# Swapping side chains in a minibinder against bacterial single-stranded DNA-binding protein

The target is a bacterial single-stranded DNA-binding protein.

Target sequence: MAINRVTIMGNLTRDAELRKKGDATSVLTFGLAINEKKKDSETGEYVDAPVFVDCALFGARAEALAPYLTKGKKVSVDGRLRYHSWMKNDEKRHALSVLVTDIEFADSKGAGKDTVSAQGQSTEPETYDADIPF

Starting binder sequence: GKKYTLKEALKSIFEEYGENGETFDEFLEEAEENLPEIKNDPIALLMYLKFFGPPGMEEFLEDALKEIEKMENPSEEEITEILFKKFEEYLKNQ

In silico complex, binder last:
Amino acid sequence: MAINRVTIMGNLTRDAELRKKGDATSVLTFGLAINEKKKDSETGEYVDAPVFVDCALFGARAEALAPYLTKGKKVSVDGRLRYHSWMKNDEKRHALSVLVTDIEFADSKGAGKDTVSAQGQSTEPETYDADIPF
Amino acid sequence: GKKYTLKEALKSIFEEYGENGETFDEFLEEAEENLPEIKNDPIALLMYLKFFGPPGMEEFLEDALKEIEKMENPSEEEITEILFKKFEEYLKNQ
């Protein structure tokens, strides 16, 4: 069995779109911008070079998460990579997409909190994202 | 009367797009391994195909899904008839 797994983290490029029909499986689609940098060959400086990936999540979780997956929200996604190519006007076109198997909000309230004690006490994350109705 | 199943109809349509050497049977086998619920959910199969299938099919599939969404509890046969109707319209407009 071939391994096809991808783990990515990025910000939603738009509000996720939910498609639901009666008892049929719900589908949530969204785009992610993965924040990467590239070295500019002319200046030697690192510049933003985001990678854009389209994602689809199927099932009951798609419906539950839809209200919370808004433009700009940061998430991590585990999924399967799909590559597609087609001909348009005699030109070969390509697309990469992710079939989401797991998704988590990537925000951490404990990292870099201003409440860190100077007495060497550890800062533990006291919360997780409790806004998600699961 | 002889009828086409949804998967037979999609196979015929999919292979008209000639994409990347992948056959519909290969596409479907992988899709059902990744997302078993599409085996018995015609609408989920269409949505999967719209998002992960040949992009040339995207517009036609969206048009079909919009018509299907107007129906209350459409049968697989009714879905298949809509697909053929929309595909025929699409071919006329190329």
């Amino acid at each position: 069995m071939a391994i096809n797994r991808v783990t990515i983290m990025g910000n939603l490029t738009r509000d996720a779109e939910l498609r639901k029909k009666g008892d049929a499986t719900s589908v949530l689609t969204f785009g992610l911008a993965i924040n990467e940098k590239k070295k500019d060959s002319e200046t030697g400086e690192y510049v933003d070079a985001p990678v854009f990936v389209d994602c689809a999540l199927f099932g009951a979780r798609a419906e539950a998460l839809a209200p919370y997956l808004t433009k700009g929200k940061k998430v991590s996604v585990d999924g399967r990579l799909r590559y597609h190519s087609w001909m348009k006007n005699d030109e070969k076109r390509h697309a990469l997409s992710v079939l989401v198997t797991d998704i988590e909000f990537a925000d951490s309230k404990g990292a870099g909190k201003d409440t860190v004690s100077a007495q060497g006490q550890s800062t533990e994350p006291e919360t997780y994202d409790a806004d998600i109705p699961f | 009367g002889k009828k086409y199943t949804l998967k037979e109809a999609l196979k015929s349509i999919f292979e008209e797009y000639g994409e990347n050497g992948e056959t519909f049977d290969e596409f479907l086998e992988e899709a059902e391994e990744n997302l078993p619920e599409i085996k018995n959910d015609p609408i989920a199969l269409l949505m999967y195909l719209k998002f992960f299938g040949p992009p040339g099919m995207e517009e036609f599939l969206e048009d079909a899904l919009k018509e299907i969404e107007k129906m209350e509890n459409p049968s697989e046969e009714e879905i298949t008839e809509i697909l053929f109707k929309k595909f025929e319209e699409y071919l006329k407009n190329q």

Every structure and effect described here is a computed prediction, with nothing measured in the lab.

1. The first mutant is E37M+M47F+E69M. In the binder, E37 on helix 3 only grazes target T25, and M47 on helix 4 lies against target R19 and V27. E69, on helix 5, forms a salt bridge with target R19 and a backbone hydrogen bond to K21. The set is predicted to be helpful and becomes the baseline. M37 now rests on target T25 and F58, and F47 adds F58 to its predecessor's contacts. M69 trades the salt bridge for packing against target K20 and K21, keeping the backbone bond. Better nonpolar cover for F58 is a plausible reason, though no single swap can take the credit.

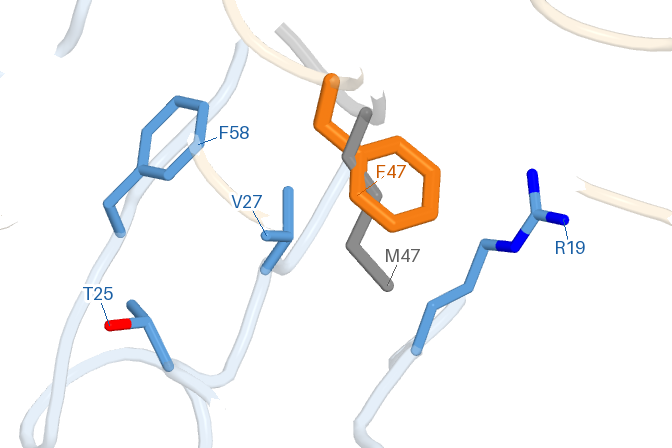
M47F, with the old side chain in gray, the new one in orange, and target R19, T25, V27 and F58 in blue. Here and below, any dashes link polar atoms that lie close in one sampled model; some don't hold up in repeat predictions, and the text doesn't count them.

2. N34M+F47Y replaces the helix 2 asparagine that hydrogen-bonds to target R80 and adds a hydroxyl to the ring lying against target R19, V27 and F58. Predicted affinity is much lower. M34 contacts target F58 and L99 instead of R80, while Y47 keeps the same neighbors. Binder E22 and F27 also let go of target R82. The cost may come from losing these arginine contacts, from putting a polar hydroxyl in a largely nonpolar spot, or from both.

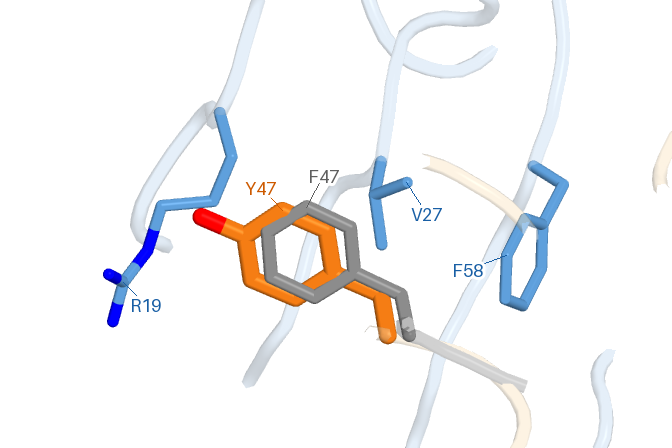
F47Y beside target R19, V27 and F58.

3. In F27M+I43L+F52V, the old F27 on helix 2 leans on target R82, and I43 on helix 4 touches target K21. F52, also on helix 4, sits among target A56, R82, S97, V98 and L99. This mutant is predicted to be very harmful. L43 adds target A24, but M27 has no lasting contact and V52 holds only R82. Valine is probably too short to cover the patch of strands that the phenyl ring spans.

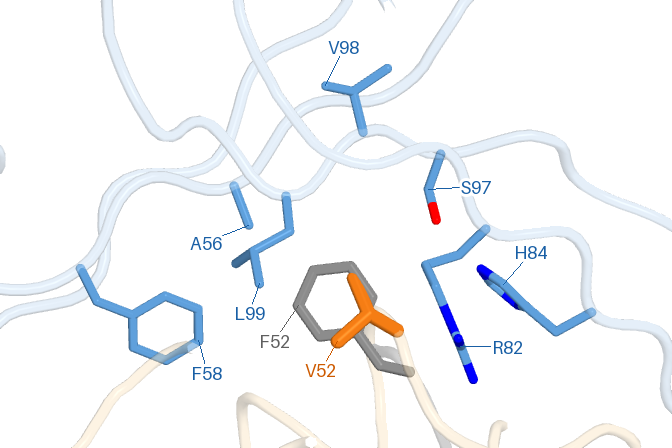
F52V with target A56, F58, R82, H84, S97, V98 and L99.

4. E30M+D41E alters two binder acids. E30 on helix 2 pairs with target R82, while the loop residue D41 touches target A24 and hydrogen-bonds to the side chain and backbone of T25. The swaps are predicted to be harmless but bring no gain, so the baseline stays. M30 comes away from the target, and E41 keeps only A24. Apparently these polar bonds can be spared here, perhaps offset by a new backbone hydrogen bond from binder G53 to target H84.

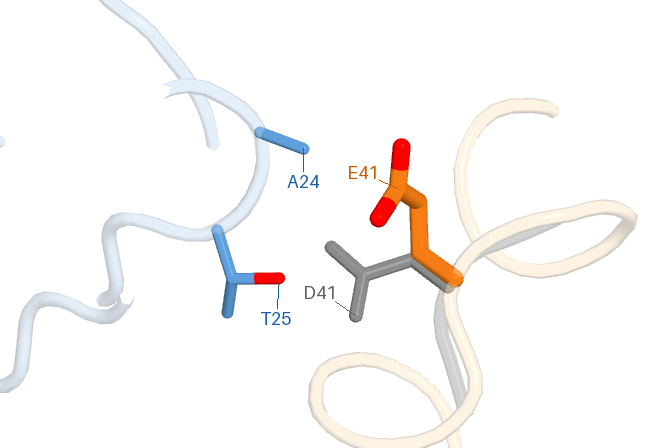
D41E next to target A24 and T25.

5. E22D+F47L shortens the loop glutamate that pairs with target R82 and removes the ring facing target R19, V27 and F58. Affinity is predicted to be lower. D22 no longer reaches R82, and binder F27 loses that arginine too. L47 retains target V27 and F58 but gives up R19. Both swaps preserve the general chemistry, which suggests that reach and shape matter at one or both sites.

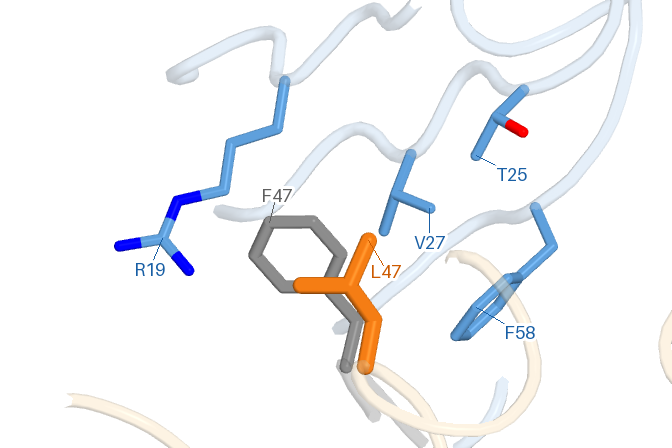
F47L with target R19, T25, V27 and F58.

6. Both swaps in I43V+F47Y fall on helix 4, where I43 meets target K21 and F47 meets target R19, V27 and F58. The predicted harm is large. V43 merely brushes target A24, and although Y47 keeps its partners, binder F27 loses target R82 and binder E62 loses its salt bridge to target R19. Tyrosine also appears in mutant 2, which casts suspicion on the hydroxyl, but it is never tested alone.

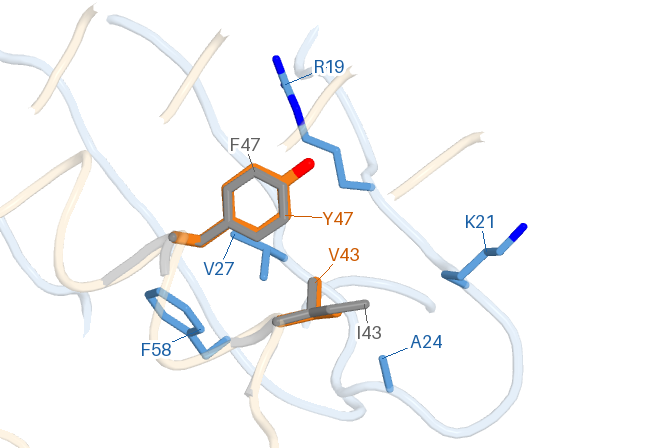
F47Y and I43V among target R19, K21, A24, V27 and F58.

7. N34W+D41K+E62L changes the binder's hydrogen-bond partners for target R80 and T25, along with the helix 5 glutamate that pairs with target R19. Predicted affinity falls steeply. The binder can no longer be placed reliably, so there are no new contacts to read. One possibility is that removing two acids and adding a lysine suits this arginine- and lysine-rich surface poorly. The bulky tryptophan may also be hard to accommodate.

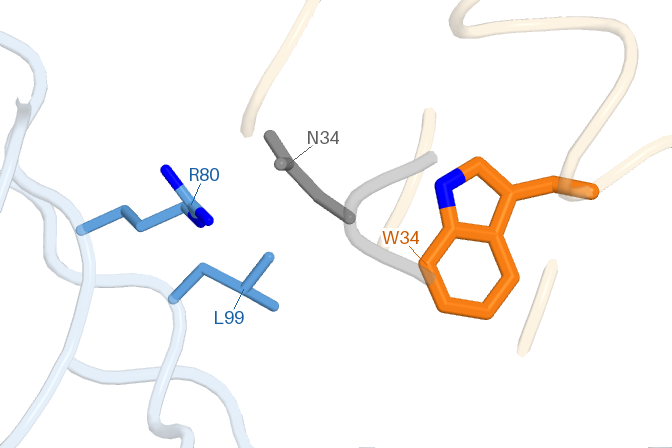
N34W laid onto the baseline's pose, near target R80 and L99.

8. Next comes D41M+F52M+E62K. In the baseline, D41 bonds to target T25, F52 covers the target patch around A56 and L99, and E62 pairs with target R19. The combination is predicted to be very harmful, and no dependable arrangement of the complex emerges. A lysine at 62 would face a like charge, and a flexible methionine at 52 may be a poor substitute for a flat ring, but both are inferences from the baseline structure.

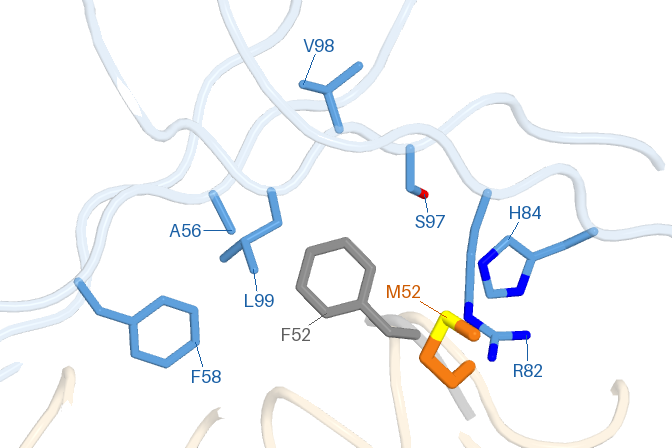
F52M superposed on the baseline's pose, with target A56, F58, R82, H84, S97, V98 and L99.

9. N34M+L35F+M37E reworks a short stretch of the binder. N34 bonds to target R80, the loop residue L35 touches target F58, and M37 lies on target T25 and F58. Predicted affinity is far lower. M34 sits against target R80 and L99 without the hydrogen bond, F35 contacts F58 and L99, and E37 only skims T25 and G59. The extra packing around L99 seems unable to repay the lost bond and the lost methionine contact.

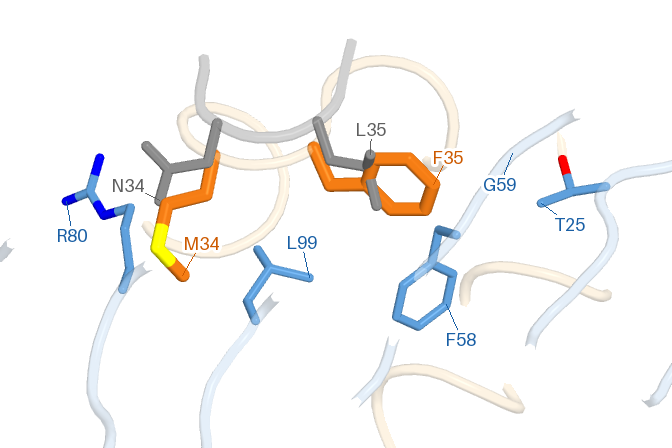
N34M and L35F with target T25, F58, G59, R80 and L99.

10. F52I+E62F+L65F takes the ring out of the target's A56 and L99 patch and puts two rings on helix 5, where E62 pairs with target R19 and L65 just reaches it. The swaps are predicted to be strongly harmful, leaving the binder's position uncertain. Branched isoleucine may fit the patch poorly, as valine appears to, and neither new ring can replace a salt bridge.

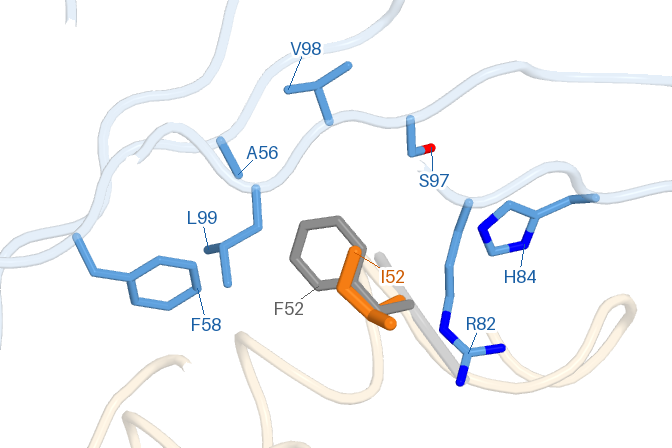
F52I overlaid on the baseline's pose, among target A56, F58, R82, H84, S97, V98 and L99.

11. E22S+D41A trims two loop acids, the partners of target R82 and T25 respectively. Predicted affinity goes down. S22 makes no persistent contact, A41 touches target A24 without bonding to T25, and binder F27 slips off R82. Since mutant 4 loses the T25 bonds at no net cost, the likelier explanations are the loosening around R82 or the loss of polar character at binder position 41.

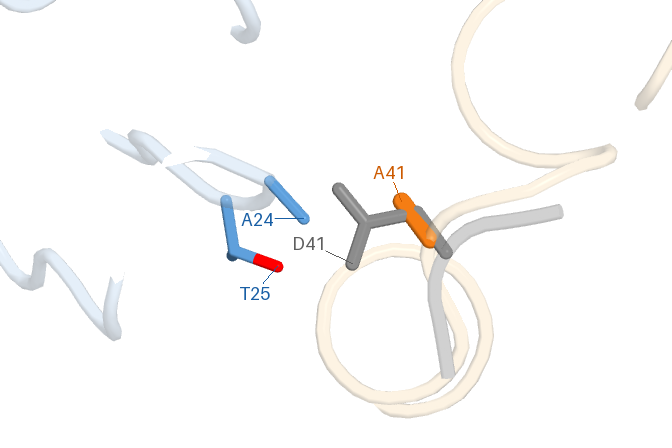
D41A beside target A24 and T25.

12. F52R+E58Y+E62Y puts arginine in place of the ring that contacts target A56, R82 and S97 through L99. On helix 5, tyrosines replace E58, which has no regular partner, and E62, which pairs with target R19. A large loss of affinity is predicted, and the modelled complex is too uncertain to interpret. R52 would bring a positive charge into a partly nonpolar site beside target R82, a plausible penalty on top of removing the acid at 62.

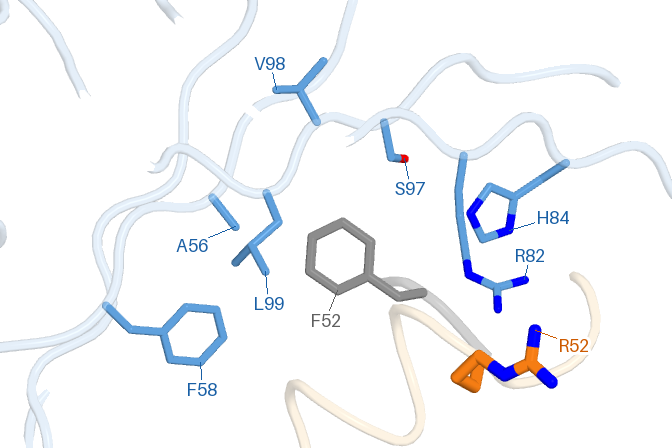
F52R placed on the baseline's pose, with target A56, F58, R82, H84, S97, V98 and L99.

13. In E30Q+N34W+E59H, the old E30 pairs with target R82, N34 bonds to target R80, and E59 on helix 5 has no stable contact. The mutant is predicted to be very harmful, and its placement on the target is unreliable. Position 30 tolerates losing its charge in mutant 4, whereas N34W recurs from mutant 7, so the tryptophan's bulk is the leading suspect, though unproven.

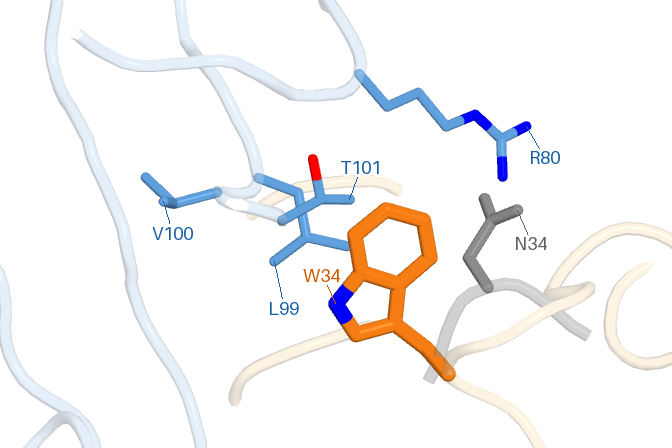
N34W near target R80, L99, V100 and T101.

14. P55S+E62V+M69I runs along helix 5. P55 rests against target H84 and W86, E62 pairs with target R19, and M69 lies along target K20 and K21. Predicted affinity is lower. S55 gains a hydrogen bond to the backbone of target S85 but loses W86, V62 touches target I132 instead of R19, and I69 keeps only its backbone bond to K21. Binder E22 and F27 also leave target R82. New salt bridges, from binder E19 to target R82 and binder E30 to target R80, apparently do not make up the difference.

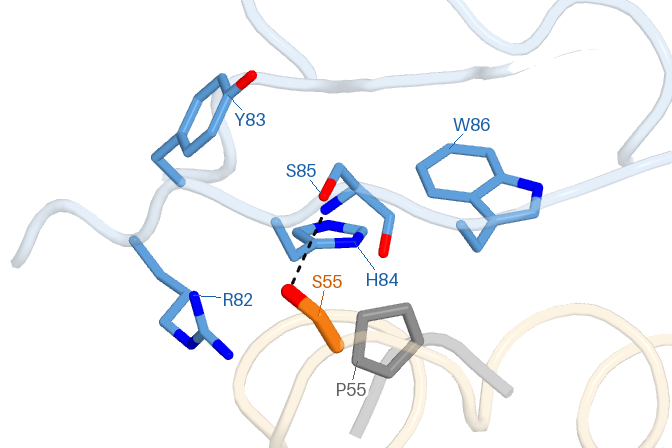
P55S alongside target R82, Y83, H84, S85 and W86.

15. D41N+F51M neutralizes the loop aspartate bonded to target T25 and replaces the helix 4 ring lying on target T29 and A56. Predicted affinity is higher, and both swaps join the baseline. N41 hydrogen-bonds to target T25 and the backbone of A24, while M51 settles against target D54, C55 and A56. An amide can donate hydrogen bonds as well as accept them, and a flexible methionine may follow the strand more closely. Either could account for the gain.

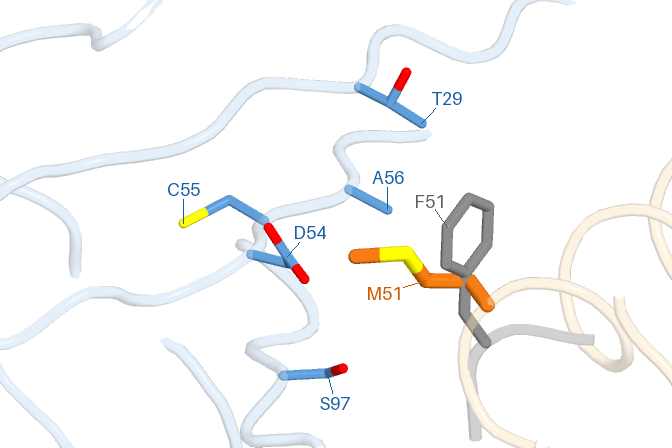
F51M with target T29, D54, C55, A56 and S97.

16. E22W+F47M+M71W changes the glutamate paired with target R82, the ring against target R19, V27 and F58, and a loop methionine whose backbone bonds to target K21. Relative to the new baseline, this is predicted to be very harmful. M47 and W71 keep those partners, but W22 and binder F27 both lose R82, and binder M51 loses target D54 and C55. The disruption at R82 echoes the other swaps at 22 and probably contributes.

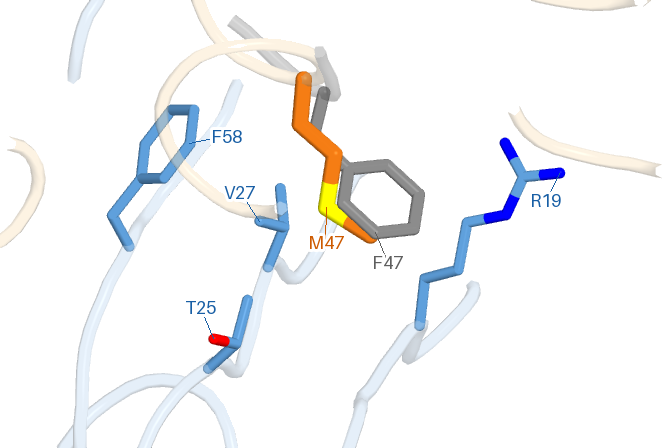
F47M facing target R19, T25, V27 and F58.

17. E16K+E58A+L61V involves one residue on helix 1 and two on helix 5, none in sustained contact with the target. The swaps are predicted to be helpful and are carried forward. The new side chains also stay out of the interface. Elsewhere, binder N34 picks up target L99 and binder F47 picks up target T25, while binder M51 loses target C55. The helices may settle a little differently, but the contacts do not really explain the gain.

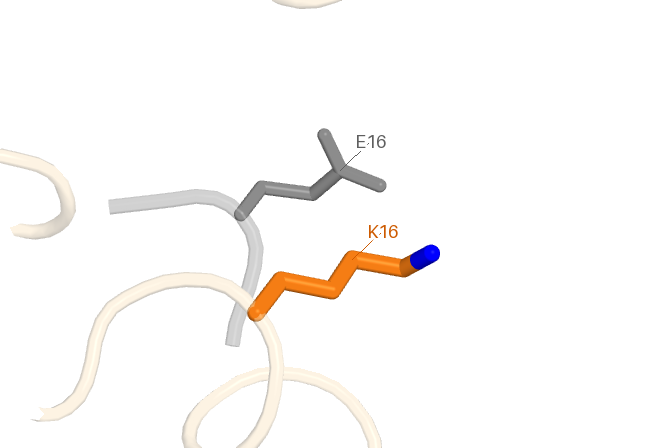
E16K, with no target residue near enough to draw.

18. N41V+K70R replaces the asparagine bonded to target A24 and T25, together with a helix 5 lysine at the fringe of target K21. Predicted affinity drops sharply. V41 makes only glancing contact, R70 remains peripheral, and binder F52 loses a backbone hydrogen bond to target H84. Glutamate is tolerated at 41 without the T25 bonds, so valine's branched, nonpolar character may matter more than the missing bonds alone.

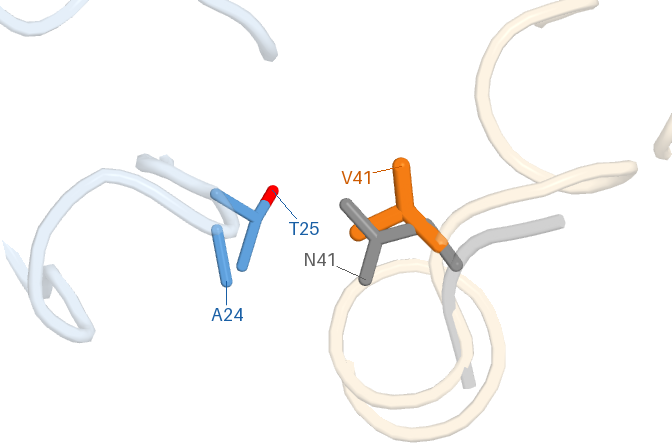
N41V next to target A24 and T25.

19. I68V+I82A shrinks two binder isoleucines: I68 on helix 5, which lightly touches target K21, and I82 on helix 6, which has no consistent target contact. The pair is predicted to be harmless, with no advantage, and the baseline is kept. Contacts are essentially unchanged, as one might expect for positions contributing so little to the interface.

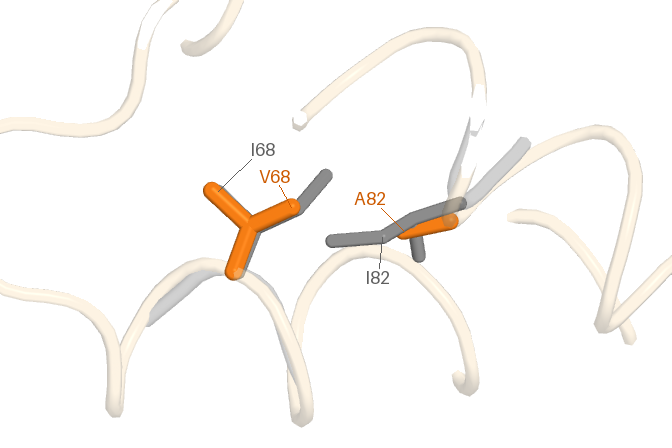
I68V and I82A, with no target residue close enough to show.

The best design overall is mutant 17, which carries E16K+E37M+D41N+M47F+F51M+E58A+L61V+E69M. Its predicted affinity is much higher than that of the starting binder, and its interface is modelled with confidence.

Final binder sequence: GKKYTLKEALKSIFEKYGENGETFDEFLEEAEENLPMIKNNPIALLFYLKMFGPPGMAEFVEDALKEIMKMENPSEEEITEILFKKFEEYLKNQ

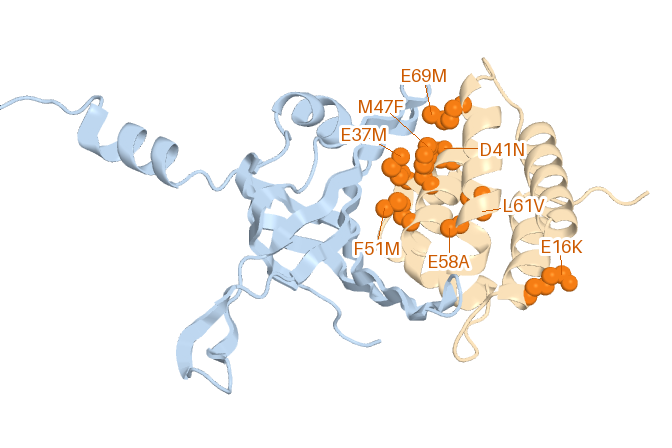
The whole final complex, with the target in pale blue, the binder in pale orange, and side chains that differ from the start as orange spheres.

For this target, the predictions favor a binder that covers the nonpolar face of the strands and meets the surrounding arginines with acidic or polar groups. Because the swaps come in sets, preferences at single positions are inferences. Helix 4 supplies the center: phenylalanine at 52 for the target's A56, R82 and S97 through L99, phenylalanine at 47 for its R19, T25, V27 and F58, and methionine at 51 for its T29 and A56. Binder L35, M37 and Y48 complete the cover of target F58. Farther out, binder I43 and M69 lie along target K21, and binder P55 meets target H84 and W86.

Around that center, the predictions favor glutamate at binder position 22, which reaches target R82 alongside the binder's F27 ring, and glutamate at 62 for target R19. Asparagine suits both position 34, facing target R80, and position 41, facing target A24 and T25. They disfavor designs that remove the ring at 52, put tyrosine or an aliphatic chain at 47, replace either of those glutamates, place a large hydrophobe at 34, or make 41 nonpolar or positively charged.